# Mutating a nanobody against a Bet v I family protein

The target is a Bet v I/Major latex protein domain-containing protein from fabids.

Target sequence: MALKGKLESVLELKSSPEKFLNPWKEQAHQVPNHSPTNIQGVHVHEGDWVTAGSIKVWNYTIDGRAEVFKEKIVFDDEKKILSIVGLEGDLFKIYKVYTVSWELKPKSQGSLAKVTL

Starting nanobody, numbered sequentially along the chain: QVQLVESGGGPVEAGGSLRLSCAASGRISDNYPYAWFRQAPGKEREFLSVLIELFDLTSIADSVKGRFTMSRDPAKITVYLQMNGLKPEDTAVYYCAAGLFFFGFLFLFHERGYDWGQGTQVTVSS

The predicted pose of the binder on its target:
């Protein structure tokens, strides 16, 4: 599938918005421990692990190729929108812009997630 | 690096039920998305459901919502697809998939980044 503009999908989740968002907001350093074959590491380039706007660099393997992705997280706490804004990396050999936004809205049983690429 | 073996397919009459199983072996982690897809003859692979236990994420495609349910046995590395109210249009090869959930979950809905099983045939007769 070629991305020729924004891709938007809506998902239903059993978890609360906070449970879904917290790993990305606060625990990115733990993600390689859960997928060591595919994610070789992540490190802080600027800032820290928890502050929005901090810059992280990911080293990962996909389709047998080692790749790099530099990003920053933007979080709108009122609207519960977490955006991963791509800054540099191998993805930009294919895409001009790479931003993934997760908007979560609570429900009585779980939450709705809207993903925009 | 993950091996996936689907089972539980076969012929079934319309209105019937089947439970598909997917046994995973090799390098397994709670943060891997596990997904079910299907492919009817002459059609593209269709996303059905995804589960990521680490994030309590479970999603199911609108086309089968209310009829299909995905689950996992926490004691085993096995995922299931419970299919109820089967229709002839559900006839397809059903695939279990496991993949990398990375950089905003890019590959939840797309075949890229998944390891695949060989598939199990489900045939729904009228």
């Amino acid at each position: 599938m070629a991305l020729k503009g924004k891709l938007e999908s809506v998902l239903e989740l059993k978890s609360s918005p906070e449970k879904f968002l917290n790993p990305w907001k606060e625990q990115a350093h733990q993600v390689p421990n859960h997928s060591p074959t595919n994610i070789q590491g992540v490190h802080v380039h600027e800032g820290d692990w928890v502050t929005a706007g901090s810059i992280k660099v990911w080293n990962y393997t996909i389709d047998g190729r080692a790749e790099v992705f530099k990003e920053k997280i933007v979080f709108d706490d009122e609207k519960k929108i977490l955006s991963i804004v791509g800054l540099e990396g191998d993805l930009f050999k294919i895409y001009k812009v790479y931003t993934v936004s997760w908007e979560l809205k609570p429900k009585s049983q779980g939450s709705l997630a809207k993903v925009t690429l | 690096q993950v091996q996936l073996v689907e089972s539980g397919g076969g012929p079934v009459e319309a209105g019937g039920s089947l439970r598909l199983s997917c046994a995973a072996s090799g390098r397994i982690s709670d943060n891997y998305p596990y997904a079910w897809f299907r492919q009817a003859p002459g059609k593209e692979r269709e996303f059905l459901s995804v589960l990521i236990e680490l994030f309590d994420l479970t999603s199911i495609a609108d086309s089968v919502k209310g009829r299909f349910t995905m689950s996992r046995d926490p004691a085993k590395i096995t995922v299931y697809l419970q299919m109820n109210g089967l229709k002839p249009e559900d006839t397809a090869v059903y695939y279990c998939a496991a993949g990398l959930f990375f950089f905003g979950f890019l590959f939840l809905f797309h075949e890229r980044g998944y390891d695949w099983g060989q598939g199990t045939q489900v045939t729904v007769s009228s």

Every structure here, and every gain, loss or lack of change, is a computational estimate rather than a measurement.

## 1. What does Leu57→Phe + Phe103→Leu + Leu106→His do?

The binder's Leu57 sits in the CDR2 loop, and Phe103 and Leu106 in CDR3. Their contacts are unknown, since the starting nanobody cannot be placed reliably on the target.

Predicted binding is reduced, so the starting design remains the parent. The candidate's placement is also uncertain, leaving no contacts to explain the drop.

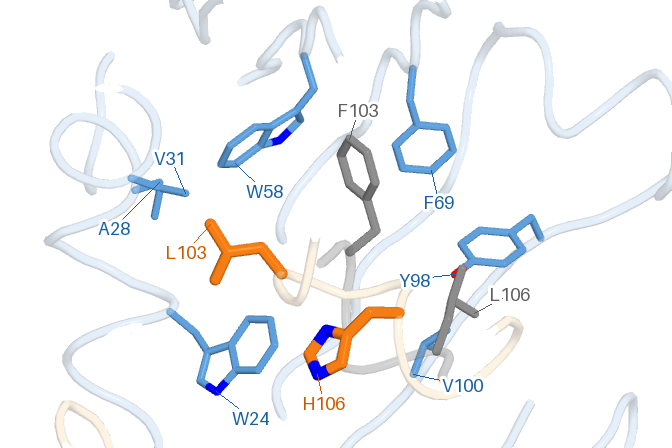
Phe103→Leu and Leu106→His, with old side chains in gray, new ones in orange, and target residues including Trp24, Trp58 and Tyr98 in blue. Dashes in these pictures mark polar contacts in a single prediction; some don't hold up in repeat predictions, and the text doesn't count them.

## 2. How does Ser59→Ala fare?

This mutation removes a hydroxyl from CDR2, where Ser59 has no established partner.

The candidate scores about level with the parent and is not kept. Ala59 rests against the target's Leu11, but a methyl group may be too small to matter there.

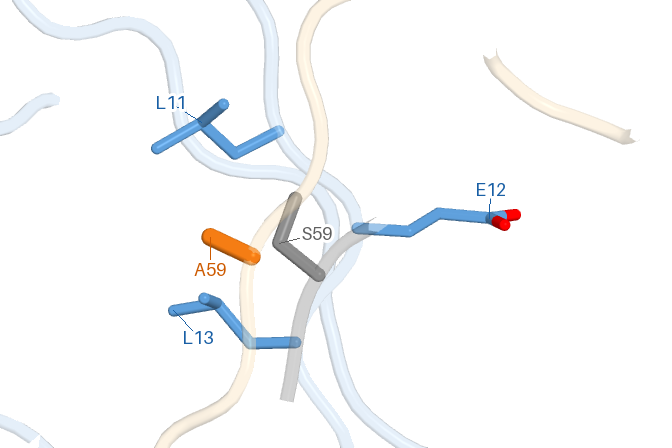
Ser59→Ala beside target residues Leu11, Glu12 and Leu13.

## 3. What happens with Leu54→Tyr?

Leu54, another CDR2 residue with undefined contacts, becomes aromatic.

The modelled interaction gets stronger, and this candidate becomes the parent. Tyr54 lies against the target's Lys19 and forms a backbone-mediated hydrogen bond with it. A flat ring suits lysine's long hydrocarbon stem, which may help settle the loop.

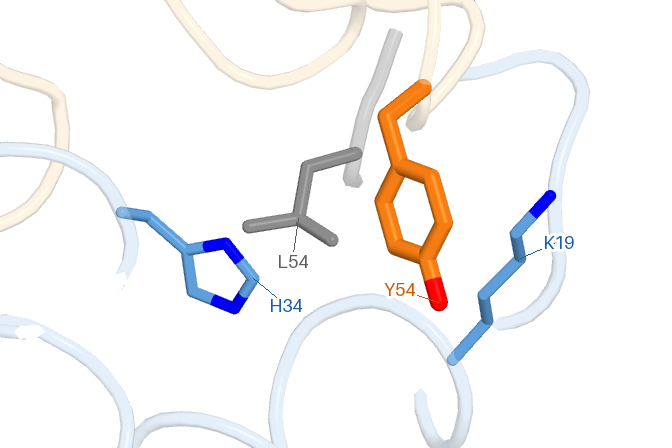
Leu54→Tyr with target residues Lys19 and His34.

## 4. What comes of Tyr32→Thr + Ser59→Leu + Gly104→Phe?

In the parent, Tyr32 of CDR1 hydrogen-bonds to the backbone of target His34, and Ser59 touches target Leu11. Gly104 in CDR3 has no lasting contact.

Predicted binding is greatly improved, and all three mutations carry forward. Thr32 gives up its contact, Leu59 keeps target Leu11, and Phe104 reaches target Trp102. The binder's Phe55 and Asp56 also engage target Lys14, though Phe101 and Phe109 each lose a partner. Extra buried hydrophobic surface is a plausible cause, but no single mutation can take the credit.

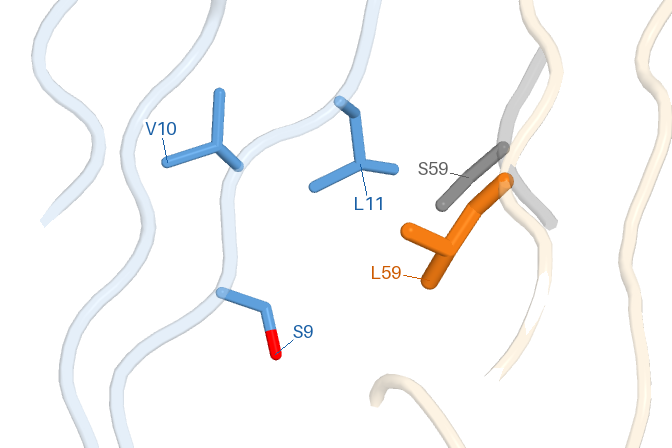
Ser59→Leu with target residues Ser9, Val10 and Leu11.

## 5. Where does Phe55→Asp + Phe107→Leu + Phe109→Ser lead?

Phe55 bonds backbone to backbone with target Lys14 and leans on Ser15, Lys19 and Phe20. In CDR3, Phe107 meets the target's Ile62, Leu91 and Tyr98, while Phe109 touches its Ser9.

The candidate scores far below the parent and no longer has a dependable binding position. Removing three rings probably strips away too much nonpolar surface, although their separate shares are unknown.

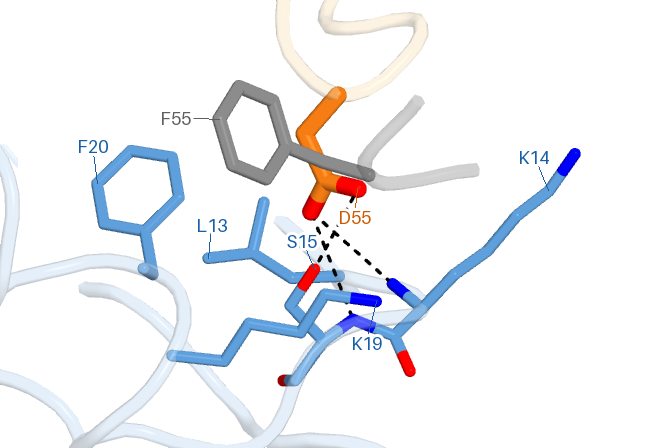
Phe55→Asp with target residues including Lys14, Lys19 and Phe20.

## 6. What about Phe107→Leu alone?

This isolates one of those mutations, at the ring touching target Ile62, Leu91 and Tyr98.

The predicted effect is strongly negative. Leu107 retains only target Leu91, and the binder's Phe55 and Gly113 lose backbone hydrogen bonds. Leucine is hydrophobic too, but apparently cannot span this patch as the ring does.

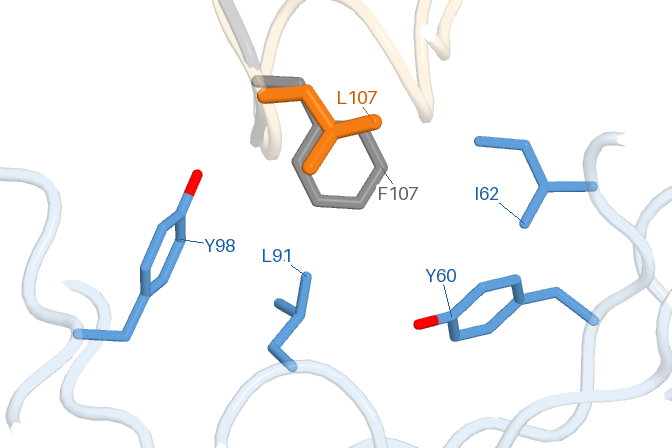
Phe107→Leu among target residues Tyr60, Ile62, Leu91 and Tyr98.

## 7. How does Phe105→Ile compare?

Phe105 in CDR3 nestles among the target's Phe20, Trp24, Leu82, Ile84 and Trp102, with a backbone hydrogen bond to the last.

The modelled interaction gets weaker. Ile105 keeps the bond and the aromatic neighbours but loses target Leu82 and Ile84, suggesting that the shorter, branched side chain underfills the pocket.

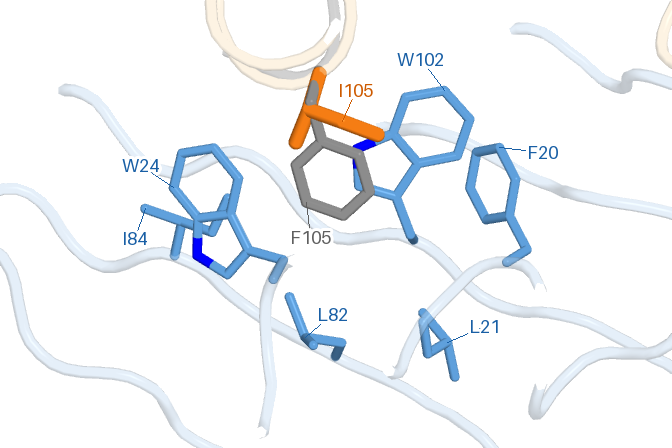
Phe105→Ile with target residues including Trp24, Leu82, Ile84 and Trp102.

## 8. What follows from Tyr54→Leu + Phe102→Leu + Phe105→Ile?

The same Phe105 mutation now joins changes at Tyr54, the partner of target Lys19, and Phe102, which contacts target Trp24, Val31, Ile39, Trp58 and Tyr60.

This combination scores below the parent. Leu54 lacks the hydrogen bond, Leu102 trades target Ile39 and Tyr60 for Pro23 and Ala28, and Ile105 again misses target Leu82 and Ile84. Since Phe105→Ile is unfavorable alone, the effects of the other two remain unclear.

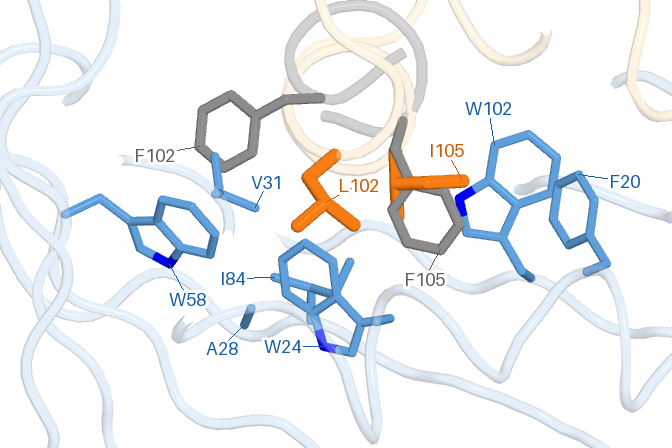
Phe105→Ile and Phe102→Leu with target residues including Trp24, Ala28, Trp58 and Trp102.

## 9. What is the effect of Phe103→Val?

The binder's Phe103 sits against Asn38, Ile39, Tyr60 and Ile62 of the target.

Predicted binding is sharply reduced. Val103 only grazes target Ile62, so valine seems too short to bridge the loop and strand residues that the ring connects.

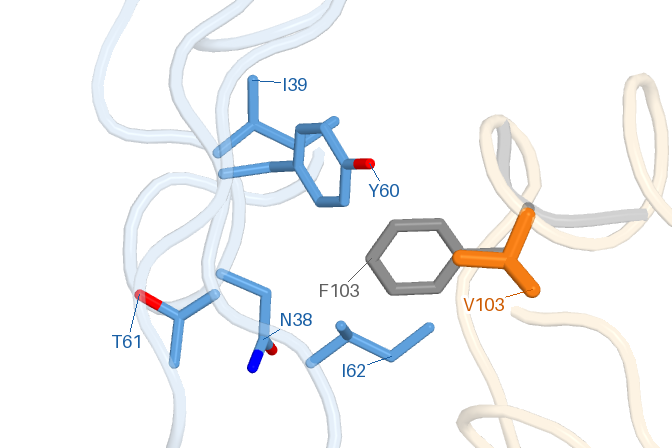
Phe103→Val with target residues including Asn38, Ile39, Tyr60 and Ile62.

## 10. How does Asp56→Gly turn out?

Asp56 in CDR2 touches target Lys14 and forms a salt bridge with it. Glycine has no side chain.

The predicted effect is positive, making this the new parent. Gly56 hydrogen-bonds to target Lys14 backbone to backbone, and its neighbour Phe55 gains a similar bond with target Ser15. Glycine's flexibility probably allows a main-chain pairing worth more than the salt bridge.

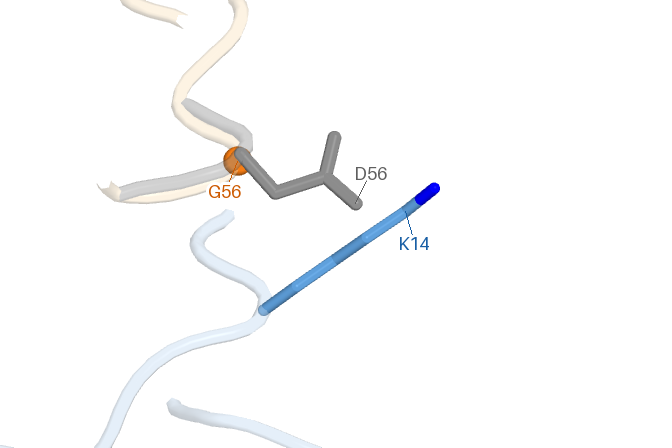
Asp56→Gly next to target Lys14.

## 11. What results from Phe101→Trp + Phe103→Met + Gly113→Pro?

Within CDR3, Phe101 touches target Phe20 and Pro23, Phe103 covers the patch around target Tyr60, and Gly113 has a backbone hydrogen bond to target Asp63.

The modelled interaction gets much weaker. Trp101 keeps only Pro23 of the target, Met103 only Tyr60, and Pro113 makes no stable contact. Proline lacks a backbone NH and restricts the chain, which could explain the missing bond. Losing the ring at 103 may also contribute, as with valine.

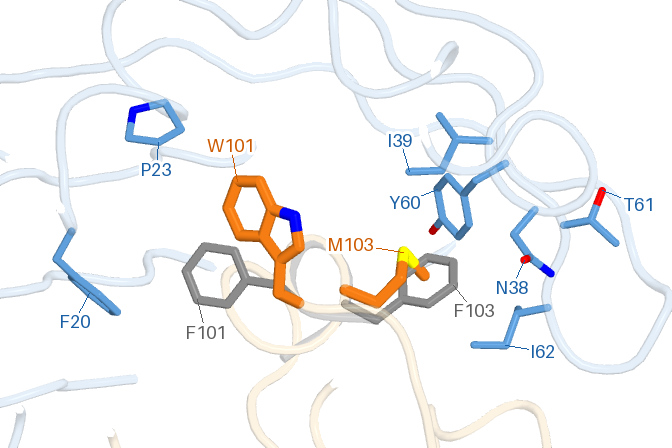
Phe103→Met and Phe101→Trp with target residues including Phe20, Pro23 and Tyr60.

## 12. Where does Arg112→Leu + Gly113→Leu land?

Arg112 in CDR3 touches target Ile62 and forms a salt bridge with Glu67, but also lies near the target's positively charged Arg65. Gly113 bonds to target Asp63.

The pair scores below the parent. Both leucines contact Ile62, while the salt bridge and hydrogen bond vanish and the binder's Phe107 loses hold of that same isoleucine. These losses seem to outweigh any relief from charge repulsion.

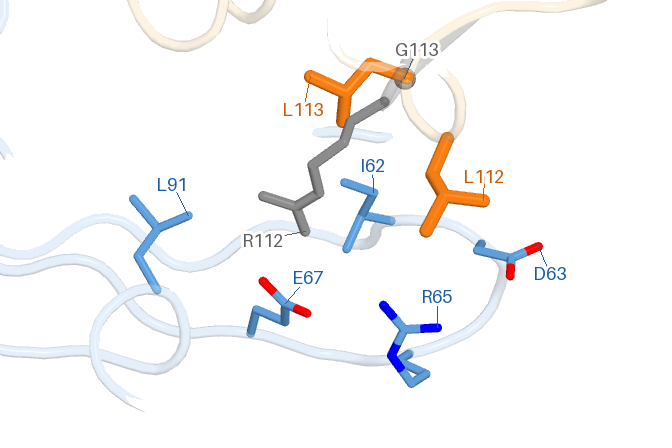
Arg112→Leu and Gly113→Leu with target residues including Ile62, Asp63, Arg65 and Glu67.

## 13. What does Phe103→His + Phe105→Met + Leu106→Asn change?

Phe103 lies by target Tyr60, and Phe105 fills the pocket containing target Leu21, Leu82 and Ile84. Leu106 touches target Trp24, Phe69, Ile84 and Tyr98.

Predicted binding is reduced. His103 contacts target Ile39, Trp58 and Tyr60, while Met105 loses the pocket's aliphatic residues. Asn106 gains a hydrogen bond to target Glu71 but sheds its packing against aromatics. The new bond probably cannot repay the lost hydrophobic contact, though the mutations' effects cannot be separated.

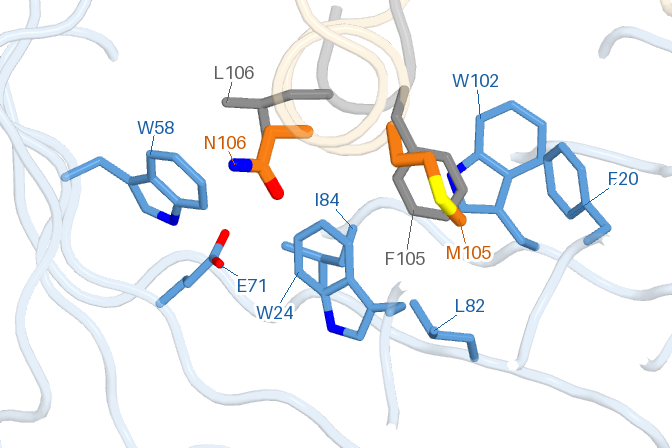
Phe105→Met and Leu106→Asn with target residues including Trp24, Glu71, Ile84 and Trp102.

## 14. How does Phe55→Glu + Arg112→Asp play out?

Phe55 pairs with the backbone of target Lys14 and Ser15 and rests on Lys19 and Phe20. Arg112 holds the salt bridge to target Glu67.

The predicted effect is large and negative, and no reliable complex emerges. Without contacts to inspect, the cause is conjecture: glutamate may suit the ring's site poorly, and aspartate may repel Glu67.

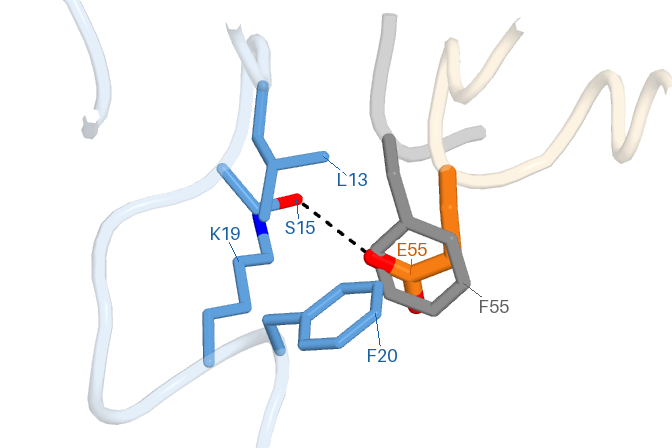
Phe55→Glu with target residues Leu13, Ser15, Lys19 and Phe20.

## 15. What happens with Asp30→Ser + His110→Ser?

Asp30 in CDR1 has no consistent partner, and His110 in CDR3 just brushes target Tyr95.

The candidate scores above the parent, and both mutations are kept. Neither serine holds a contact, although the binder's Phe107 now also meets target Tyr60. The loop may have adjusted, but the mutated residues' own contacts do not explain the gain.

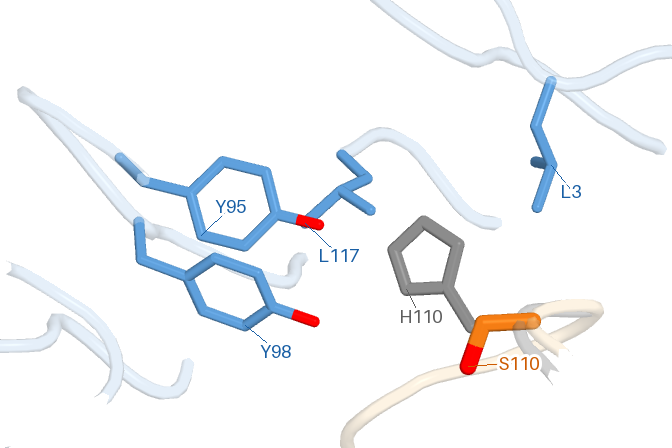
His110→Ser with target residues Leu3, Tyr95, Tyr98 and Leu117.

## What does this target want from a binder?

Candidate 15 is the best design and scores far above the start. It carries Asp30→Ser + Tyr32→Thr + Leu54→Tyr + Asp56→Gly + Ser59→Leu + Gly104→Phe + His110→Ser.

Final sequence: QVQLVESGGGPVEAGGSLRLSCAASGRISSNTPYAWFRQAPGKEREFLSVLIEYFGLTLIADSVKGRFTMSRDPAKITVYLQMNGLKPEDTAVYYCAAGLFFFFFLFLFSERGYDWGQGTQVTVSS

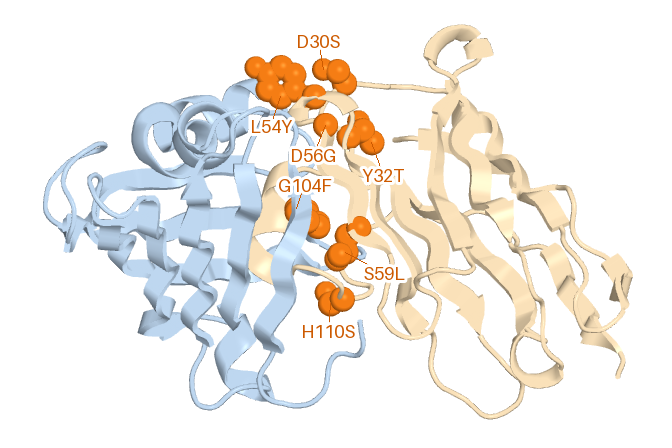
The final complex, with the target in pale blue, the binder in pale orange and side chains that differ from the start as orange spheres.

The predictions favor large hydrophobic side chains along binder positions 100 to 109, facing the target's aromatic and aliphatic residues. The clearest evidence is for phenylalanine at 103, 105 and 107, where single aliphatic replacements each score lower. Phe104 and CDR2's Leu59 fit the hydrophobic pattern, though they are supported only as part of a group.

Around this core, the favored CDR2 has Tyr54 against target Lys19, followed by Phe55 and a flexible Gly56 pairing with the target's backbone. In CDR3, Arg112 and Gly113 supply polar links to the target's acidic Glu67 and Asp63. The predictions argue against shrinking the core rings and, less directly, against putting polar groups in the core, an acid at 55 or 112, or leucine or proline at 113.